# Design review: a minibinder against a DUF4286 family protein

This site on a DUF4286 family protein from Acidobacteriota posed a problem of mixed chemistry. Its helices and strands presented leucine, isoleucine and tyrosine side chains among arginines, a glutamate and small hydroxyl groups. A binder had to cover the nonpolar surface without leaving the neighboring polar groups stripped of water and unpaired.

Target sequence: MKMLIYQVEIKISENIADRFEDYMLKQHIPDVMATGLFQRYVFSRRGSQTYQVQYFTDHRSLSLYLEKEASRLRADFIRNFPDNVIIERQTLEILGMS

Starting minibinder, 64 residues: DDEEEDDRFVVTPEELKNGKYAFEVYDAKNGEFRTVIILEPMTKEEAEKVAKKIKKAYEELAKR

Here is the predicted structure of the unmutated complex.
Amino acid sequence: MKMLIYQVEIKISENIADRFEDYMLKQHIPDVMATGLFQRYVFSRRGSQTYQVQYFTDHRSLSLYLEKEASRLRADFIRNFPDNVIIERQTLEILGMS
Amino acid sequence: DDEEEDDRFVVTPEELKNGKYAFEVYDAKNGEFRTVIILEPMTKEEAEKVAKKIKKAYEELAKR
Repeated sequence: MKMLIYQVEIKISENIADRFEDYMLKQHIPDVMATGLFQRYVFSRRGSQTYQVQYFTDHRSLSLYLEKEASRLRADFIRNFPDNVIIERQTLEILGMS
Repeated sequence: DDEEEDDRFVVTPEELKNGKYAFEVYDAKNGEFRTVIILEPMTKEEAEKVAKKIKKAYEELAKR
């Protein structure tokens, strides 16, 4: 089984940072993890406006998430942050970790 | 031989403003995401049908 990181990079306006961090930590990330399709996450900030969530998973679990769960969870995110965010997504193949 | 499963492409509809949709295409073989935006408004039911058509188009192109 090949392990992957599903990475979501989010750029925001600084004025929403506290509300965004609170929403991500208390609602969105827990809802994503509750799908049971990810083993763990890392939520990180680079500077004052760029955030990354890295979800650890595999190819099949990610495909199920994108097919069955992502639309509703993304709709919930957009209801909370309809403007002032830019989102980029990618996967990373894990070549090693300790 | 290279065909692992029929699940190579996953298409996720995302509702935009004014009834329009973006369709994110995940290519599991290459680990890439691409976005297709359809400029004409549609209903959620129409978007689900379009997502299936986009998936089939990607599957056919991947064959040759």

All structures and effects on binding were computed, not measured. Each mutant was made from the best design so far, called the reference, and compared with it. Mutations always refer to the binder.

## 1. P13I and R64Q

Pro13, in the binder's first strand, hydrogen-bonded through its backbone to target Ser71, while Arg64, at the binder's end, had no lasting contact. The mutant ranked higher and became the reference.

Ile13 kept the backbone bond, and binder Thr12 stopped resting against Ser71. These contacts did not explain the gain, and neither mutation could be credited alone.

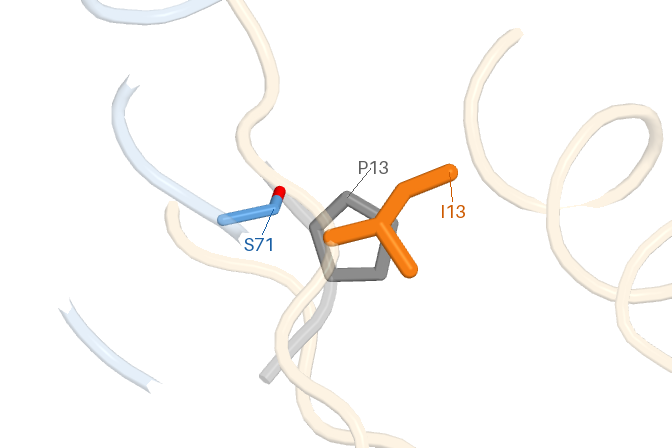
P13I beside target Ser71, with the old side chain in gray, the new one in orange and the target's residues in blue. Each close-up shows one of several predicted models, with close polar atoms joined by dashes; the text goes by what most predictions agree on, which may be fewer bonds.

## 2. V10S and E59F

Binder Val10, in the first strand, lay against target Ser63, Leu66 and Glu67. Glu59, in the binder's second helix, had no regular partner on the target. This pair ranked far lower and was dropped.

The mutant could not be placed reliably on the target. Loss of valine's nonpolar contact or an effect on the binder's fold was conceivable, but no contacts were available to support either.

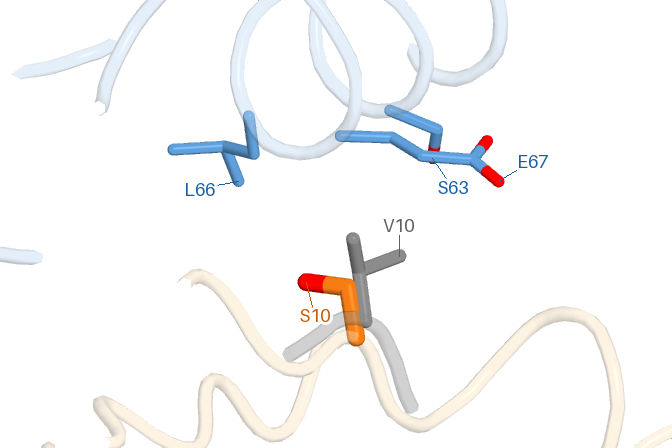
V10S, overlaid on the reference pose, with target Ser63, Leu66 and Glu67.

## 3. E3D and T12D

Glu3, in the binder's first helix, made no persistent contact, whereas first-strand Thr12 hydrogen-bonded to the backbone of target Leu66 and touched target Arg74. Predicted binding was much weaker, so the reference stood.

No dependable complex emerged. Threonine's hydroxyl can donate a hydrogen bond to a backbone carbonyl and a charged aspartate cannot, which made T12D the likelier cause, though it was not tested alone.

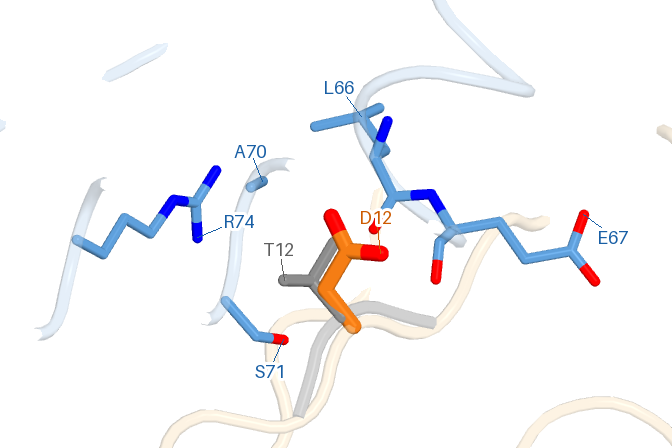
T12D, overlaid on the reference pose, with target Leu66, Glu67, Ala70, Ser71 and Arg74.

## 4. I37P and E59F

Neither Ile37, in the binder's third strand, nor Glu59, in its second helix, engaged the target consistently. The mutant was predicted to bind more tightly, and both mutations were carried forward.

The new residues did not engage the target either. Proline restricts the backbone, so an indirect effect on the binder's shape was possible, but the contacts offered no explanation.

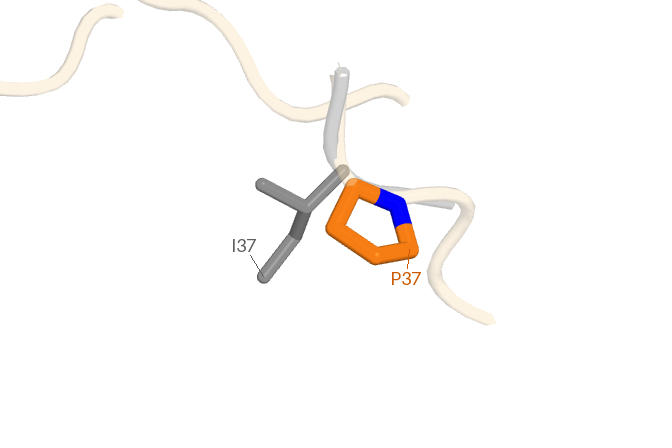
I37P, with no target residue near enough to be drawn.

## 5. V10H and I13T

Binder Val10 touched target Ser63, Leu66 and Glu67, and the backbone of binder Ile13 bonded to target Ser71. With these two replaced, the design ranked lower and was set aside.

His10 touched and hydrogen-bonded to Ser63 and Glu67 but no longer met Leu66. Thr13 kept the backbone bond and added another to Ser71. The added polar bonds may not have repaid the cost of shedding water and giving up contact with the leucine.

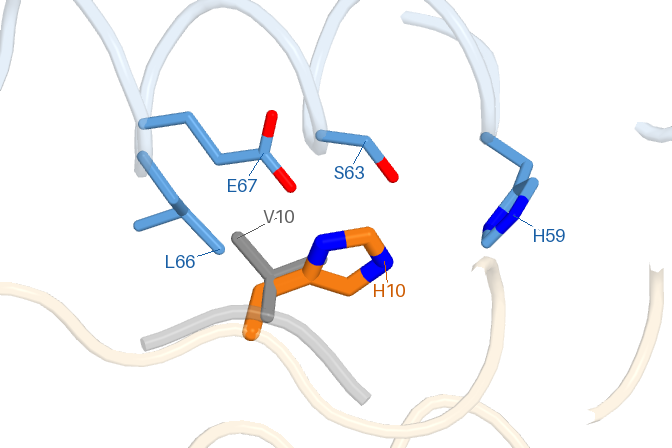
V10H with target His59, Ser63, Leu66 and Glu67.

## 6. G31D and F33L

Both positions lay in the binder's third strand. Gly31 shared a backbone-to-backbone hydrogen bond with target Thr91, and Phe33 nestled among target Tyr6, Leu66, Arg89, Gln90 and Thr91. The mutant ranked far below the reference and was not kept.

Asp31 formed a salt bridge with target Lys2, touched target Leu4 and still bonded to Thr91, while Leu33 lost Leu66. Binder Tyr26 lost its hydrogen bond to Thr91 and met target Ser63, and binder Lys17 paired with target Asp83. The new charge pairs apparently could not offset a smaller side chain at 33, the loss of glycine's flexibility at 31, or both.

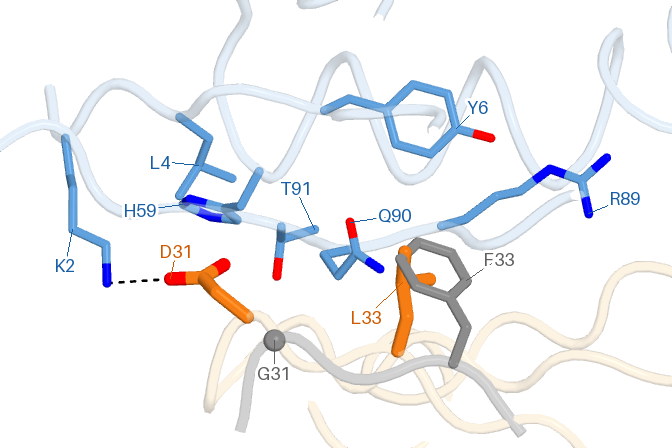
F33L and G31D with target residues including Lys2, Leu4, Tyr6, Arg89 and Thr91.

## 7. E14Y and A28S

Binder Glu14, in the first strand, only grazed target Arg74, and binder Ala28, in a loop, just reached target His59. The ranking was essentially unchanged, and the reference was retained.

Tyr14 settled against Arg74, while Ser28 remained marginal. Aromatic rings often pair well with arginine, but this contact brought no evident net benefit.

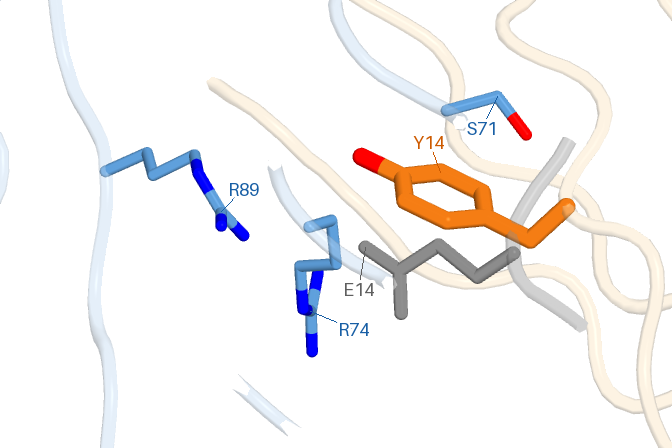
E14Y with target Ser71, Arg74 and Arg89.

## 8. V10S and I13P

Binder Val10 sat against target Ser63, Leu66 and Glu67. Binder Ile13, here returned to proline, held the backbone bond to target Ser71. The combination ranked higher and took over as the reference.

Ser10 hydrogen-bonded to Ser63 while staying against Leu66 and Glu67, Pro13 kept the backbone bond, and binder Lys55 gained a salt bridge to Glu67. Serine may have supplied a polar partner while leaving room for the lysine. Yet mutant 2 also carried Ser10 and Phe59, lacking only Pro13 and Pro37, so any benefit from serine seemed to depend on one or both prolines.

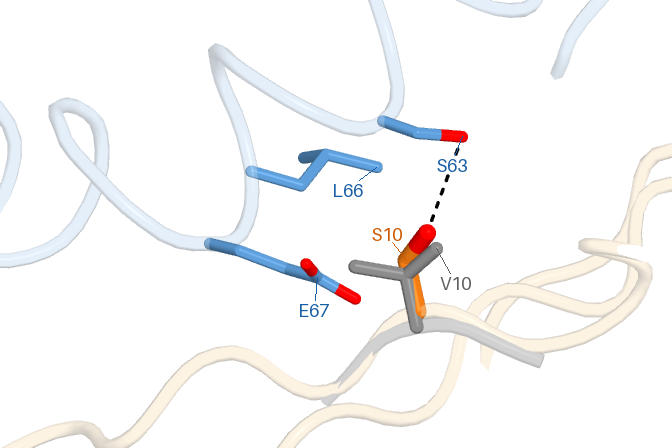
V10S with target Ser63, Leu66 and Glu67.

## 9. S10K and T12M

Binder Ser10 bonded to target Ser63 and touched Leu66 and Glu67. Binder Thr12 bonded to the Leu66 backbone and lay against target Ala70 and Ser71. The mutant was predicted to bind far more weakly and was discarded.

Lys10 touched Ser63 and formed a salt bridge with Glu67, and Met12 leaned on Leu66, but the hydroxyl bonds were gone. The binder also lost backbone bonds from Asp7 to target His59 and from Pro13 to Ser71, along with Phe33's contact with target Thr91. The longer side chains plausibly pushed the strand away from the target helix.

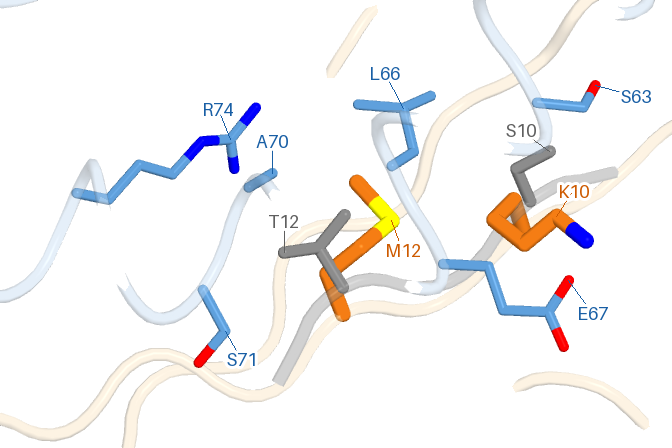
S10K and T12M with target Ser63, Leu66, Glu67, Ala70, Ser71 and Arg74.

## 10. A28L and F33E

Binder Ala28 brushed target His59, while binder Phe33 spanned from Leu66 on the target's helix to Tyr6, Arg89, Gln90 and Thr91 on its strands. A far lower ranking left the reference in place.

The binder's position was too uncertain to interpret. Putting a carboxylate where a ring had covered nonpolar surface was the probable cost, although A28L could have contributed.

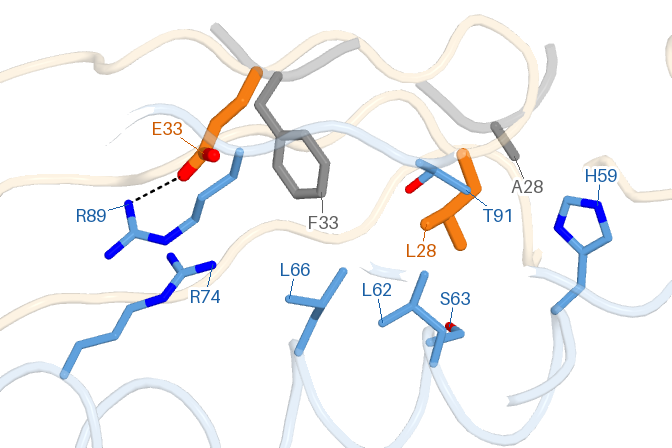
F33E and A28L with target residues including His59, Leu66, Arg89 and Thr91.

## 11. V11M and F33Y

Val11, in the binder's first strand, made only glancing contact with target Leu66 and Glu67. Binder Phe33 occupied the patch around target Tyr6, Leu66 and Thr91. This mutant ranked much lower, and neither mutation was retained.

No trustworthy arrangement was found. Tyrosine adds only a hydroxyl, which might have lacked room or a partner, but the longer methionine could equally have disturbed the first strand.

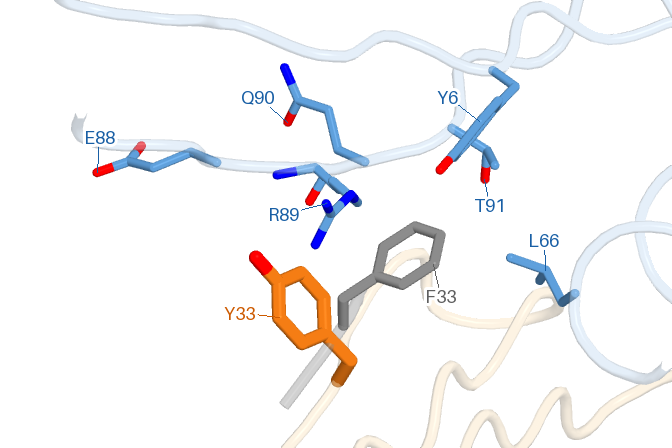
F33Y, overlaid on the reference pose, with target residues including Tyr6, Leu66, Arg89 and Thr91.

## 12. N18G, L39D and Y58F

Asn18 and Leu39 lay in binder loops and Tyr58 in its second helix, all without sustained target contact. The mutant ranked about level with the reference and was not adopted.

The replacements also stayed out of the interface, consistent with effects that were small or canceled one another.

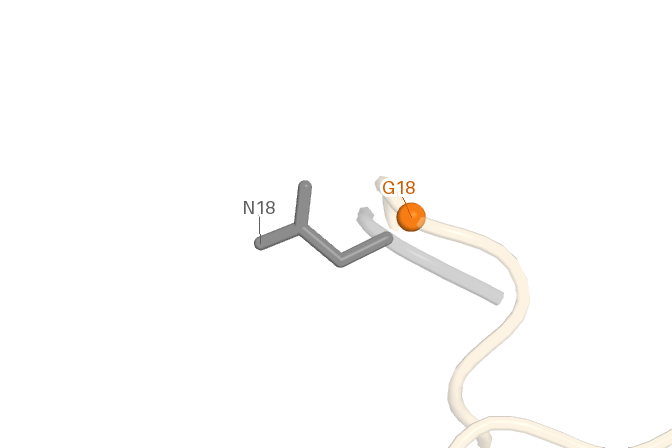
N18G, with no target residue close enough to appear.

## 13. D7S and S10V

Asp7, in the binder's first helix, rested against target His59 and bonded to it through the backbone. Binder Ser10 bonded to target Ser63 and touched Leu66 and Glu67. Binding was predicted to be much weaker, and the reference held.

Ser7 kept only the backbone bond, and Val10 touched Ser63 and Leu66 without hydrogen bonding. Binder Lys55 lost its salt bridge to Glu67, although binder Lys17 gained one to target Asp83. Loss of the polar network around position 10 was a reasonable explanation, but it could not be separated from D7S.

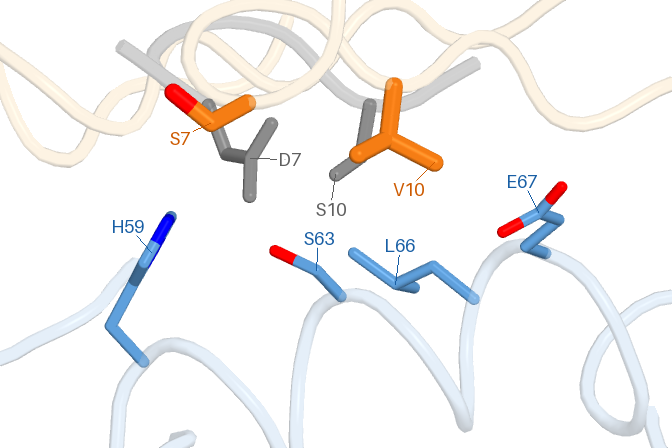
S10V and D7S with target His59, Ser63, Leu66 and Glu67.

## 14. L16G, L39D and Y58F

Leu16, in the binder's first strand, had no stable contact with the target, nor did binder Leu39 or Tyr58. The mutant ranked higher, and all three mutations entered the reference.

None of the new residues joined the interface, leaving the gain unexplained by contacts. Mutant 12 shared L39D and Y58F, so placing the glycine at 16 instead of 18 appeared to matter, perhaps through backbone shape.

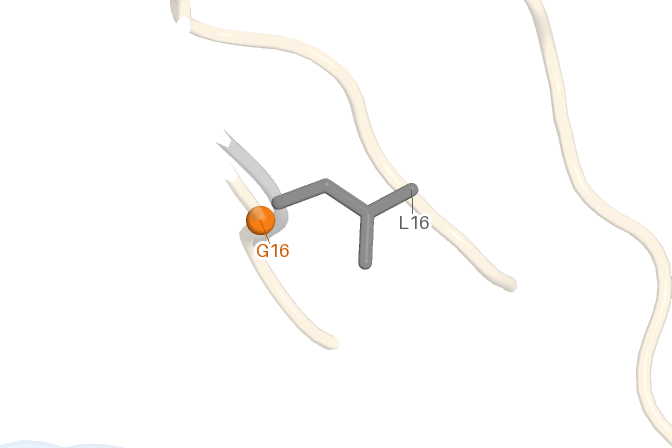
L16G, with no target residue within drawing range.

## 15. V11L and E24D

Binder Val11 skimmed target Leu66 and Glu67, and Glu24, in the binder's second strand, formed salt bridges with target Arg74 and Arg89. The design ranked far lower and went no further.

Leu11 remained peripheral, while Asp24 held Arg74 but lost Arg89. Binder Glu14 also shifted its packing from target Ile78 to Arg74. Aspartate, one methylene shorter, probably could not span the arginines, though an effect of Leu11 was not excluded.

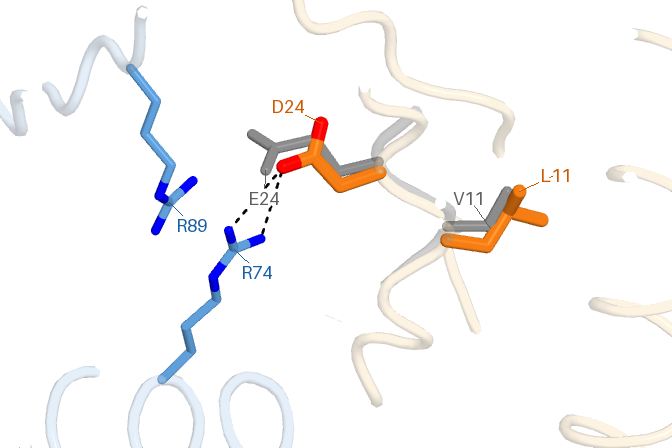
E24D and V11L with target Arg74 and Arg89.

## 16. A28T, G31F and F33E

In the binder, Ala28 lightly touched target His59, Gly31 paired with the backbone of target Thr91, and Phe33 covered the patch around target Tyr6 and Leu66. Far weaker binding was predicted, so the reference was unchanged.

The complex could not be modeled with confidence. As in mutant 10, a charge replaced the aromatic ring, and added bulk at 31 may also have hindered backbone pairing.

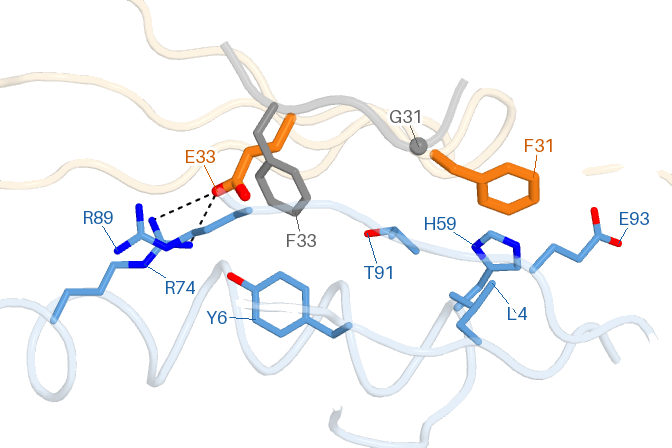
F33E and G31F with target residues including Leu4, Tyr6, Arg89 and Thr91.

## 17. V11K and E14W

Binder Val11 sat at the fringe of target Leu66 and Glu67. In this reference, binder Glu14 formed a salt bridge with target Arg74 and touched target Ile78. The pair ranked much lower and was left behind.

No clear binding geometry emerged. Tryptophan removed a charge partner for Arg74, but tyrosine had been tolerated here in an earlier reference. Tryptophan's greater bulk, the changed background or the lysine at 11 could each have been responsible.

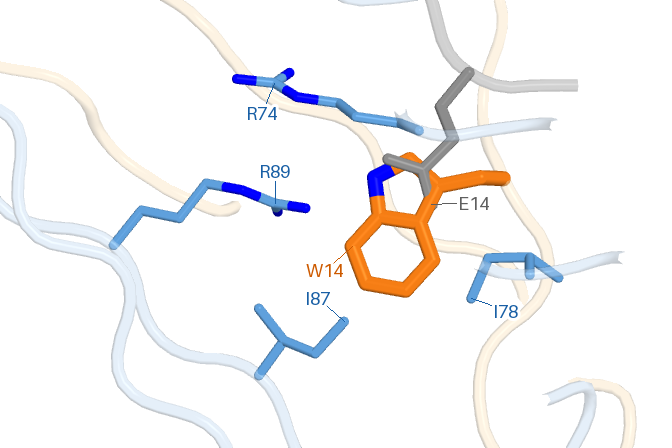
E14W with target Arg74, Ile78, Ile87 and Arg89.

## 18. D7S and S10V

These mutations recurred on the newer reference, where binder Asp7 bonded through its backbone to target His59, and binder Ser10 bonded to target Ser63 while touching Leu66 and Glu67. The mutant ranked lower and was not carried forward.

Ser7 preserved the backbone bond. Val10 touched the same neighbors as serine but lacked its hydrogen bond. Binder Thr12 left target Arg74, and binder Lys55 again lost Glu67, supporting the inference that Ser10 helped accommodate that salt bridge.

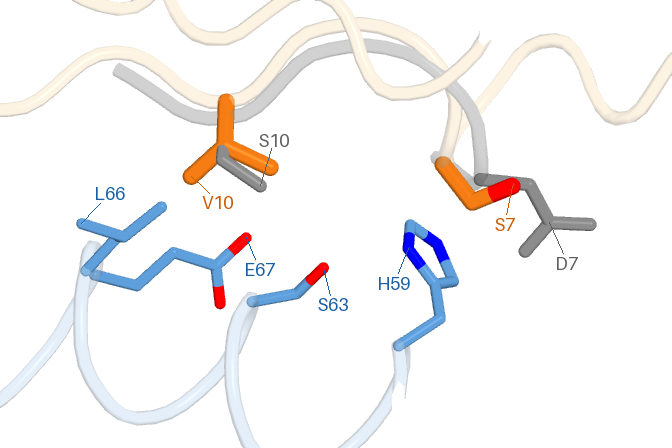
S10V and D7S beside target His59, Ser63, Leu66 and Glu67.

## 19. E14N and F33N

Binder Glu14 engaged target Arg74 and Ile78, and binder Phe33 lay among target Tyr6, Leu66, Arg89, Gln90 and Thr91. With asparagine at both positions, the design ranked far lower, and the reference remained.

Its placement on the target was unresolved. A small neutral amide could probably replace neither the glutamate's charge nor the ring's broad surface, though their shares of the loss were unknown.

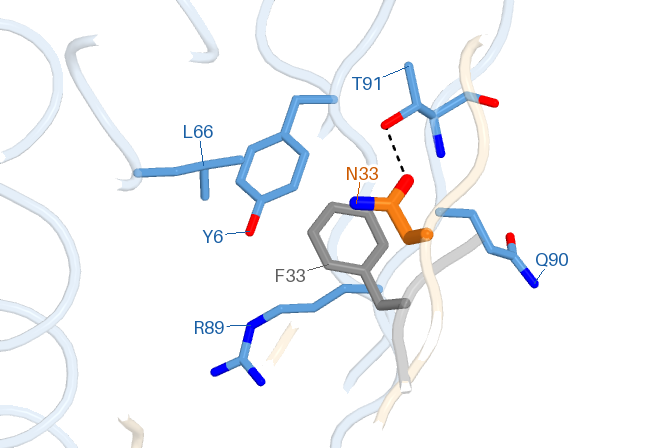
F33N with target Tyr6, Leu66, Arg89, Gln90 and Thr91.

## The final design and what the predictions favored

Mutant 14 was the best overall. It ranked far higher than the start, had a confidently predicted interface, and carried V10S, L16G, I37P, L39D, Y58F, E59F and R64Q. Of these positions, only 10 contacted the target consistently, so some of the gain was presumably indirect.

Final sequence: DDEEEDDRFSVTPEEGKNGKYAFEVYDAKNGEFRTVPIDEPMTKEEAEKVAKKIKKAFFELAKQ

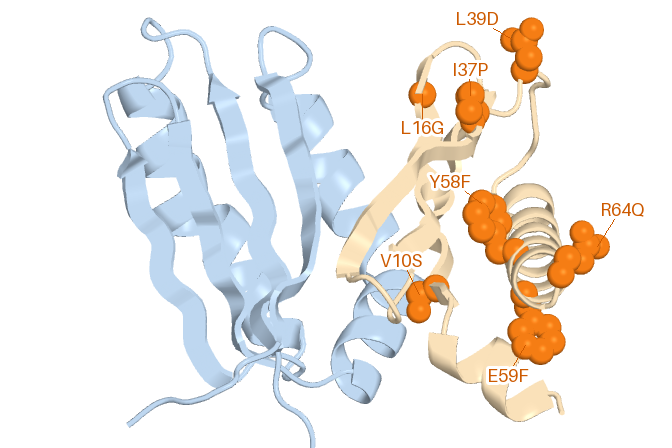
The final complex, with the target in pale blue, the binder in pale orange and side chains that differ from the start as orange spheres.

Along the target helix, the predictions favored small hydroxyl side chains: binder Ser10 bonding to target Ser63, and binder Thr12 to the backbone of target Leu66. Ser10 was favored only in designs that also held Pro13 and Pro37. The backbones of binder Asp7 and Pro13 secured this stretch at target His59 and Ser71.

Toward the target's strands, the favored binder had Phe33 and Tyr26 covering target Leu66 and Thr91, with Gly31 pairing to the Thr91 backbone. Complementary charges completed the interface: binder Glu24 reached target Arg74 and Arg89, binder Lys55 met target Glu67, and binder Glu14, apparently more replaceable, met Arg74. Tyr26 and Lys55 were never mutated, so their roles rested on modeled contacts alone.

The predictions disfavored every mutant that replaced binder Phe33, Thr12 or Val11, shortened Glu24, or put a large side chain at 10, although each such change came with another mutation. Extra salt bridges did not rescue mutants that lost existing contacts. The favored designs kept Leu66 covered, the hydroxyl bonds intact and a full-length glutamate between the target's arginines.